How does a small helical protein grip a surface where greasy and charged side chains sit side by side? This site, on a TNase-like domain-containing protein from a Candidatus Manganitrophaceae bacterium, mixes phenylalanine, methionine and leucine with lysine and glutamate. The structures here are models, and every effect on binding is calculated rather than measured.

Target: MFKHINKIKYSLIWSVFFFFPAYAASAEPHFSYSFTGTVMEVLEGDLLVLLHKGKFAQVRLSDIDCPEEGQPFSKESKQFSAMLVFSGPVTVHVKELNTKGQAVGEVVLMDKGLNLNRELVKAGLAWWRWKKTDDTSYGDLEEAARKKKIGLWTLENPIPPWEFHLKKDGHS

Starting 66-residue minibinder: MDLLKKVYKMVIKNMDEEILEELLEELVKEGLLPNKNIDDADFEGMTEEQKERFRKLFIKAYEKSQ

Predicted starting complex, target first:
């Protein structure tokens, strides 16, 4: 009995799909909805655990990529996200559900409407994922951070996470 | 390395100068900063309550600056 209860608790990550009715109904990725929750944990600069209606959901920030563990500014990105989201409810504007069961979207602080995804880029703590998204406004934010030499842009040769993976695997 | 100080120093570069000045004045007034220089913050010497107060004042100003 208790083992099954513990598996149900671990499958609370599964509860991500309970707030996503019928996301697979679209032939194109136009699946979009929003939910409100309290951030319970910041796992990475771009990965959060929220509590929504008694269920945990993992939320991956869309359109951006924070440095991975082992890259410069990984800890700073995580700390910055925690500073912004720690004390208030947030709204998640979900764009999709990824293969890990994480909701992928923009996280907005309800008090003043700060967009965490955008604030990370403005602070030089995340890249815009230009190959995977059409939102060029993130590109403008990244360019401004680069010109100000903020965060990542103080590095001589910053390598984005998606290129970091390719180089580790012997690619390009 | 002082992770909190590094993060605050990075982020204030995006703040409006007048709002940043107001924040620094308030932090000094509350005894959370010895002068209007963020480099002189002693986060390692702060209690958890003091760090949380610093954060709340900062977030309020940061939101206003955006």
């Amino acid at each position: 009995m208790f083992k099954h209860i513990n598996k149900i608790k671990y499958s609370l990550i599964w509860s991500v799909f309970f707030f996503f009715p019928a996301y697979a109904a679209s032939a194109e990725p136009h699946f979009s909805y929003s939910f409100t929750g309290t951030v319970m944990e910041v796992l990475e600069g771009d990965l959060l655990v929220l509590l929504h209606k008694g269920k945990f959901a993992q939320v991956r920030l869309s359109d951006i990529d924070c440095p991975e563990e082992g890259q410069p500014f990984s800890k700073e990105s995580k700390q910055f996200s925690a500073m912004l989201v720690f004390s208030g409810p947030v709204t998640v504007h979900v764009k999709e559900l990824n293969t890990k069961g994480q909701a992928v979207g923009e996280v907005v602080l309800m008090d003043k409407g700060l967009n965490l995804n955008r604030e990370l880029v403005k602070a030089g703590l995340a890249w815009w994922r230009w190959k995977k998204t059409d939102d060029t406004s993130y590109g403008d934010l990244e360019e401004a951070a680069r010109k100000k030499k903020i965060g990542l842009w103080t590095l001589e040769n910053p390598i984005p996470p998606w290129e970091f993976h390719l180089k580790k695997d012997g690619h390009s | 390395m002082d992770l909190l100080k590094k993060v605050y120093k990075m982020v204030i570069k995006n703040m409006d100068e007048e709002i940043l000045e107001e924040l620094l004045e308030e932090l000094v007034k509350e005894g959370l900063l010895p002068n209007k220089n963020i480099d002189d913050a002693d986060f390692e010497g702060m209690t958890e309550e003091q760090k949380e107060r610093f954060r709340k004042l900062f977030i309020k100003a940061y939101e206003k600056s955006q």

Binder helix 1 runs along the target's Glu76, Gln79, Phe80 and Met83 toward Ile150, while helix 3 covers Met83, Leu84 and Leu114. Each mutant edits the reference, the best binder so far.

Q: What does N14D do in helix 1?

A: Predicted binding is sharply reduced. Asn14 hydrogen-bonds to the target's Lys148 and Lys122 backbone, whereas the mutant cannot be placed reliably. Aspartate's side chain cannot donate a hydrogen bond, which may matter here.

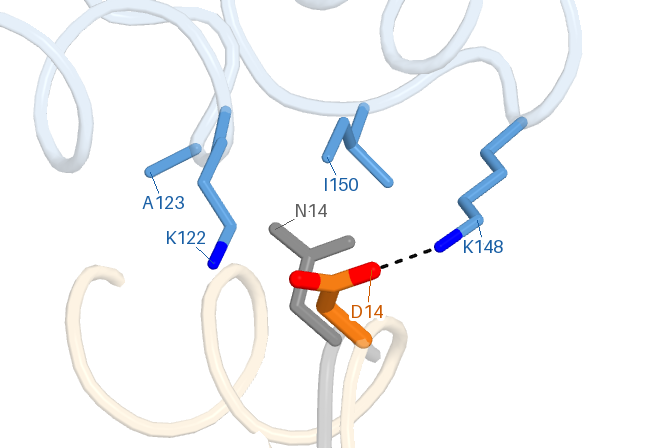
N14D near Lys122 and Lys148, with the old side chain gray, the new one orange and target residues blue. Only one of the repeated predictions is pictured each time, with dashes for its possible hydrogen bonds; the text goes by what most predictions agree on, which may be fewer bonds.

Q: How about V11M, also in helix 1?

A: It comes out far ahead in the prediction and becomes the reference. Both side chains touch the target's Phe80, and binder Phe58 loses contact with target Met83. Longer, flexible methionine plausibly fills this hydrophobic patch better.

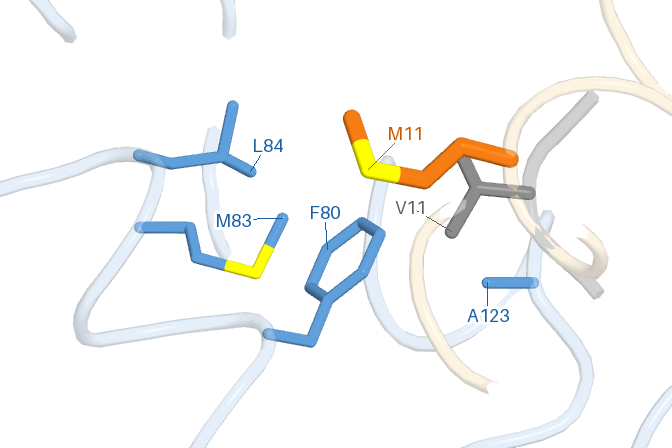
V11M beside target Phe80 and Met83.

Q: What happens with Y8M in helix 1 plus E63L in helix 3?

A: The pair is predicted to bind much worse. Position 8 still touches the target's Met83, and position 63 keeps Lys112 and Leu114 while shedding a charge clash with Asp111. However, binder Leu4 loses target Gln79, and binder Arg55 stops resting against Met83. Neither edit can be singled out.

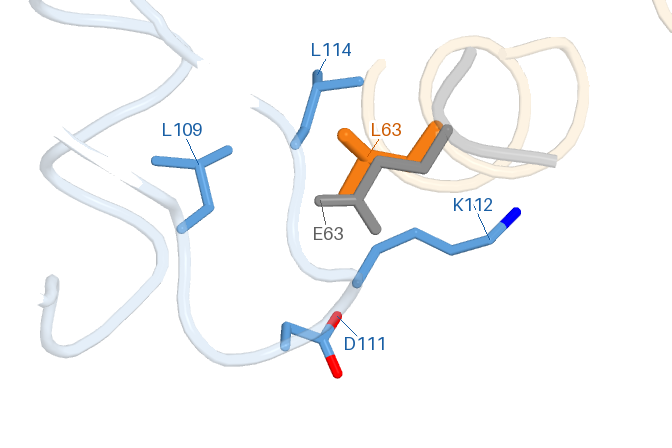
E63L near target Asp111, Lys112 and Leu114.

Q: And K51L in helix 3?

A: Predicted binding is reduced. Neither side chain touches the target consistently, so contacts offer no explanation.

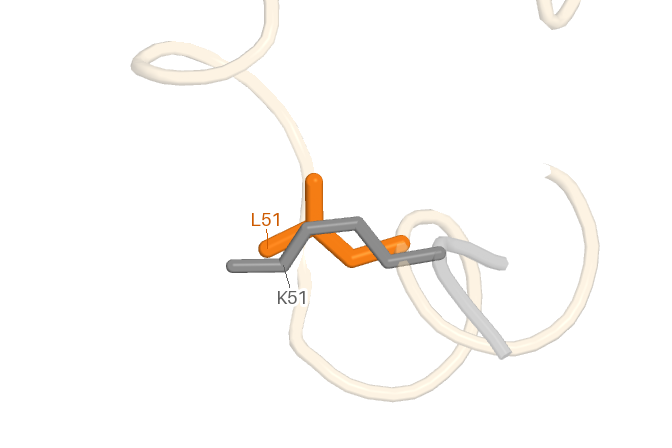
K51L, with no target residue close enough to draw.

Q: What about Q66H at the binder's tail?

A: It falls behind in the prediction. Histidine keeps glutamine's contact with the target's Leu114 and hydrogen bond to Lys122, and adds a bond to Glu119. Extra hydrogen bonds are no guarantee of a gain.

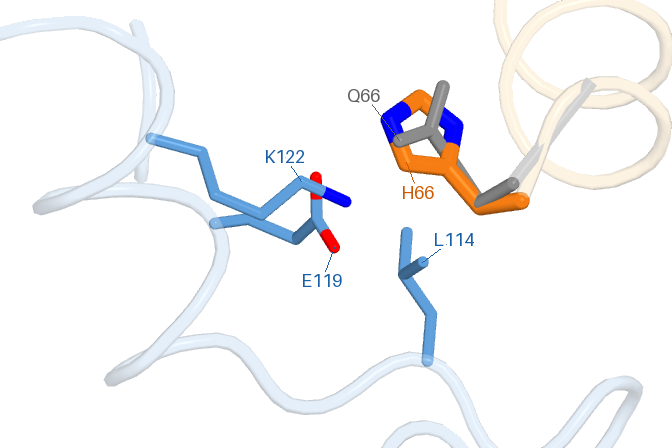
Q66H with target Leu114, Glu119 and Lys122.

Q: How does K6F fare in helix 1?

A: This mutant is predicted to bind worse. Phenylalanine lies against the target's Phe73 and Glu76 as lysine does, but the salt bridge to Glu76 is gone, the likely cost.

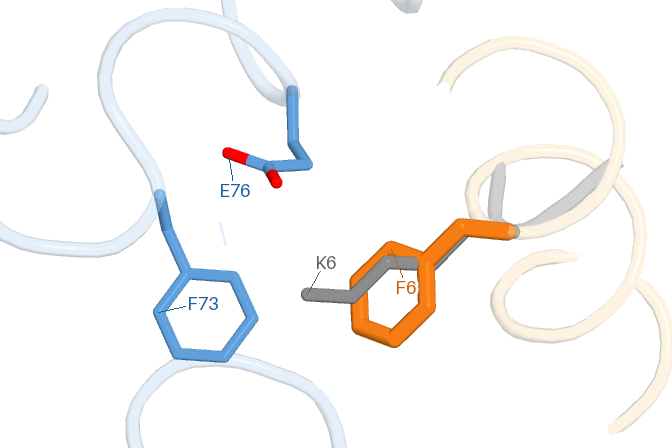
K6F beside target Phe73 and Glu76.

Q: What if helix 1 takes both L3M and M10E?

A: Predicted binding is greatly reduced, and the model finds no dependable arrangement. In the reference, Leu3 meets the target's Lys75, Glu76 and Gln79, and Met10 meets Phe73 and Leu125. A charge among those last, nonpolar neighbors could be costly, but the edits are not separated.

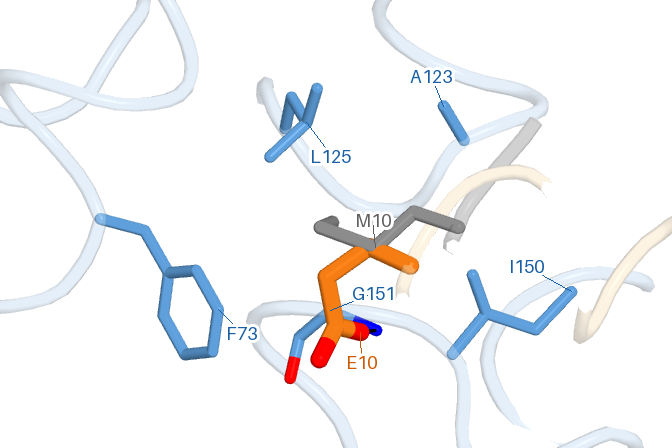
M10E near target Phe73 and Leu125.

Q: What does V7L do in helix 1?

A: It lands far behind in the prediction. Leucine keeps valine's target partners, Glu76, Gln79, Phe80 and Met83. Elsewhere, binder Leu3 loses Lys75, Met10 gains Ile150, and Glu63 moves away from the target's Asp111. The larger side chain may nudge the binder out of position.

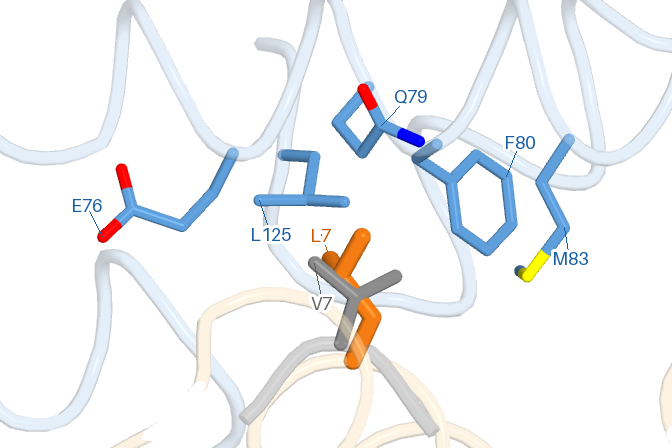
V7L among target Glu76, Gln79, Phe80 and Met83.

Q: Back at position 14, what about N14L?

A: Predicted binding is improved, and this becomes the reference. Asparagine's hydrogen bonds give way to contacts with the target's Lys122, Ala123 and Ile150. The spot apparently suits a compact hydrophobic group, since even lysine offers a greasy stem.

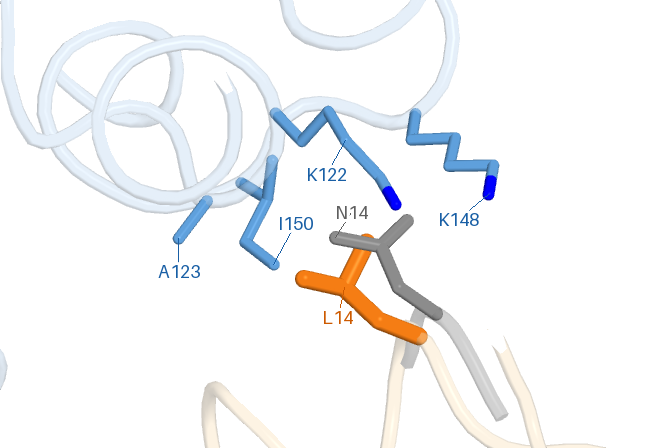
N14L with target Lys122, Ala123, Lys148 and Ile150.

Q: How does M10N fare?

A: It is predicted to bind far worse. Asparagine hydrogen-bonds to the target backbone at Ala123 and Gly151, but gives up methionine's contacts with Phe73, Glu76 and Leu125. Binder Tyr62 also loses target Leu84. Polar bonds seem a poor substitute for a nonpolar side chain here.

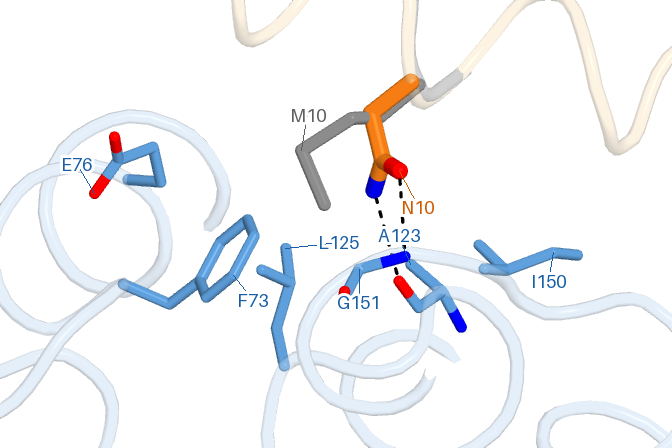
M10N near target Phe73, Ala123, Leu125 and Gly151.

Q: And L14H?

A: The prediction puts it far behind. Of leucine's target partners, histidine retains only Ala123, and binder Lys13 loses Ile150. A rigid, polar ring probably fits this niche poorly.

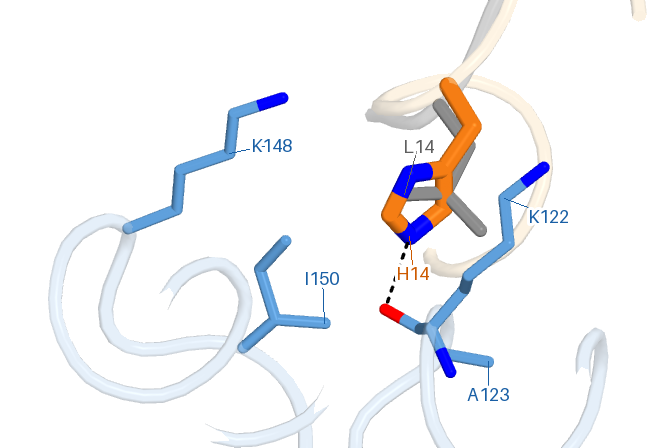
L14H near target Lys122, Ala123 and Ile150.

Q: What does L3E do at the start of helix 1?

A: Predicted binding is reduced. Glutamate touches the same target residues, Lys75, Glu76 and Gln79, without forming a salt bridge. Leucine may be better at covering their carbon stems.

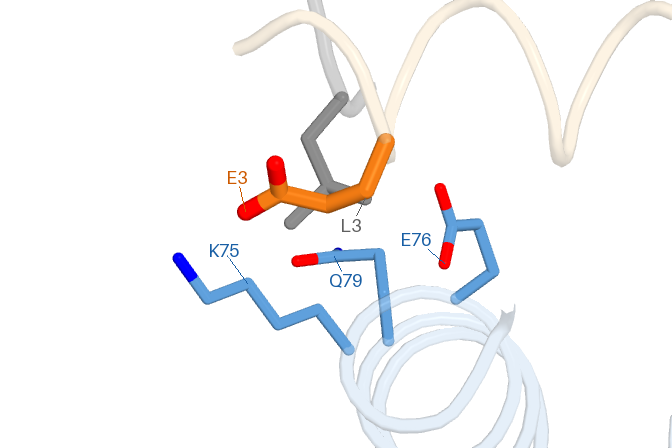
L3E beside target Lys75, Glu76 and Gln79.

Q: What about Q66L?

A: It comes out behind in the prediction. Leucine stays against the target's Leu114 but cannot hydrogen-bond to Lys122, and binder Leu14 loses Ile150. Since histidine keeps that bond and also trails, glutamine's shape may matter alongside its polarity.

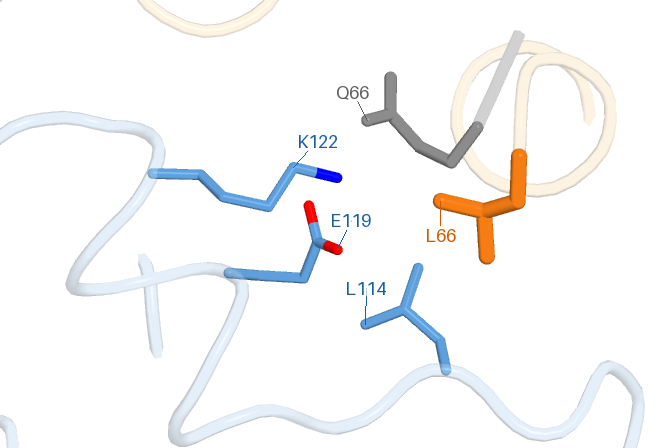
Q66L with target Leu114 and Lys122.

Q: What happens with L4F and M10F together in helix 1?

A: The mutant is predicted to bind much worse. Position 4 keeps the target's Gln79 but loses Met83. Position 10 adds Ile150 and Gly151 to its existing partners, while binder Tyr62 loses target Leu84. Crowding is plausible, though either ring could be responsible.

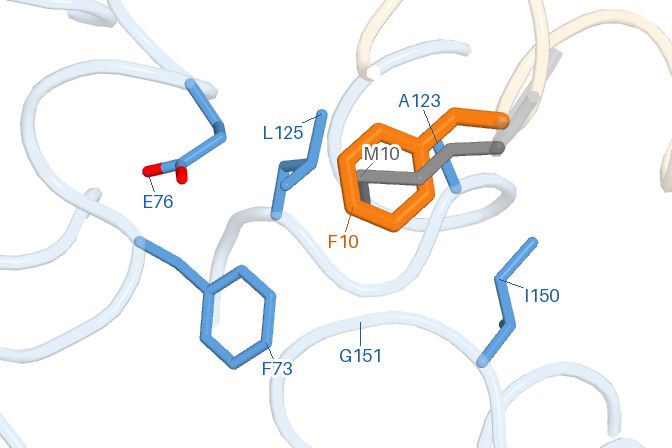
M10F among target Phe73, Leu125, Ile150 and Gly151.

Q: How does L14F compare?

A: Predicted binding is strongly reduced. Phenylalanine touches the target's Lys122, Ala123 and Ile150 just as leucine does, but binder Lys13 loses Ile150, as it does with histidine. Size and shape seem to count as well as greasiness.

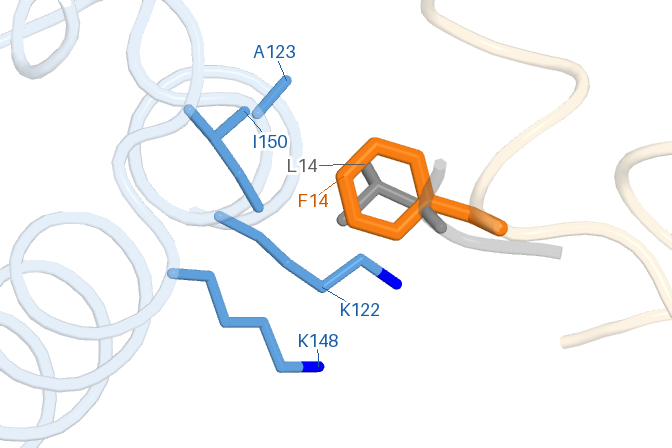
L14F with target Lys122, Ala123 and Ile150.

Q: And L3F?

A: It is far behind in the prediction. The ring keeps the target's Lys75 and Glu76 but misses Gln79, suggesting that leucine follows this helix surface more closely.

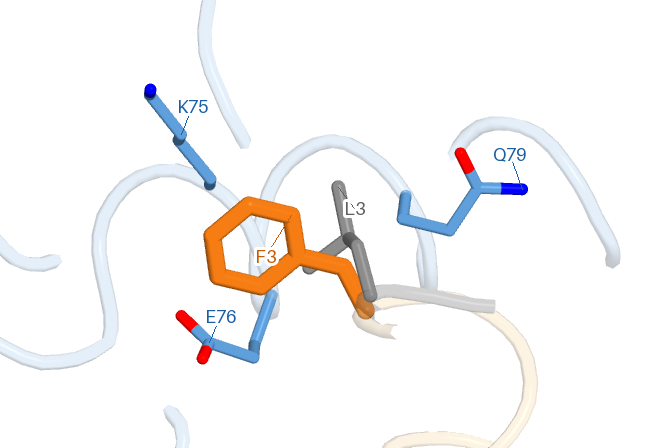
L3F beside target Lys75, Glu76 and Gln79.

Q: What about M10I with E63A?

A: Together they are predicted to bind better, and both enter the reference. Position 10 trades the target's Phe73, Glu76 and Leu125 for Ala123. Ala63 keeps Lys112 and Leu114 without glutamate's repulsion from Asp111, and binder Ile59 gains Lys112. A compact fit or the charge relief could help, but neither edit is tested alone.

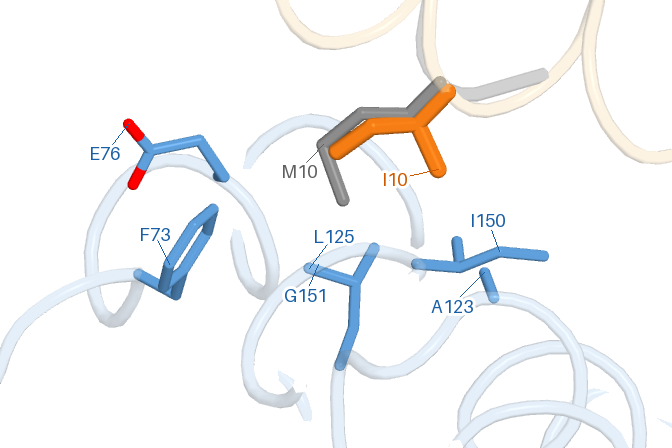
M10I near target Phe73, Ala123 and Leu125.

Q: What does R55I do in helix 3?

A: Predicted binding is reduced. Arginine rests against the target's Met83 and hydrogen-bonds to its backbone, while isoleucine only grazes that residue. It presumably lacks both the reach and the donor needed.

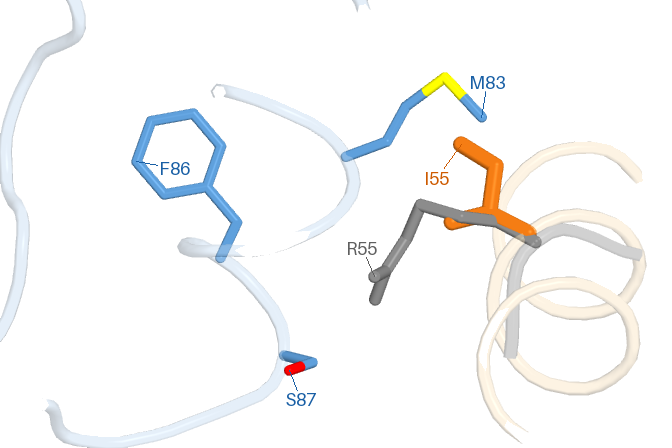
R55I near target Met83, Phe86 and Ser87.

The best design overall carries V11M, N14L, M10I and E63A. It is predicted to bind far better than the start, with a confidently modelled interface.

Final sequence: MDLLKKVYKIMIKLMDEEILEELLEELVKEGLLPNKNIDDADFEGMTEEQKERFRKLFIKAYAKSQ

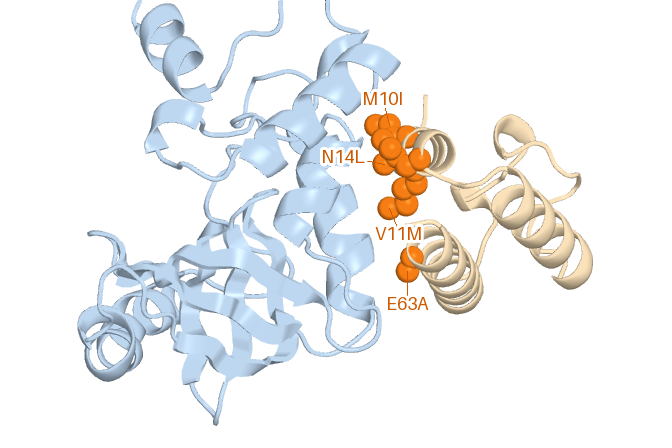
The final complex, with the target pale blue, the binder pale orange and the side chains changed by M10I, V11M, N14L and E63A as orange spheres.

So what does this target want? Along binder helix 1, the predictions favor nonpolar side chains of the right size: Leu3 across the target's Lys75, Glu76 and Gln79, small Val7 and longer Met11 against Phe80 and Met83, and Leu14 by Ala123 and Ile150. Ile10 beside Ala123 and Ala63 near Asp111 are favored as a pair.

Around that core, they favor keeping specific polar links: binder Lys6 to Glu76, Arg55 to the Met83 backbone and Gln66 to Lys122. Binder Ile59 and Tyr62 also cover the target's Leu84, though neither is varied. They argue against extra bulk at position 7, phenylalanine or glutamate at 3, rings or aspartate at 14, and polar side chains at 10.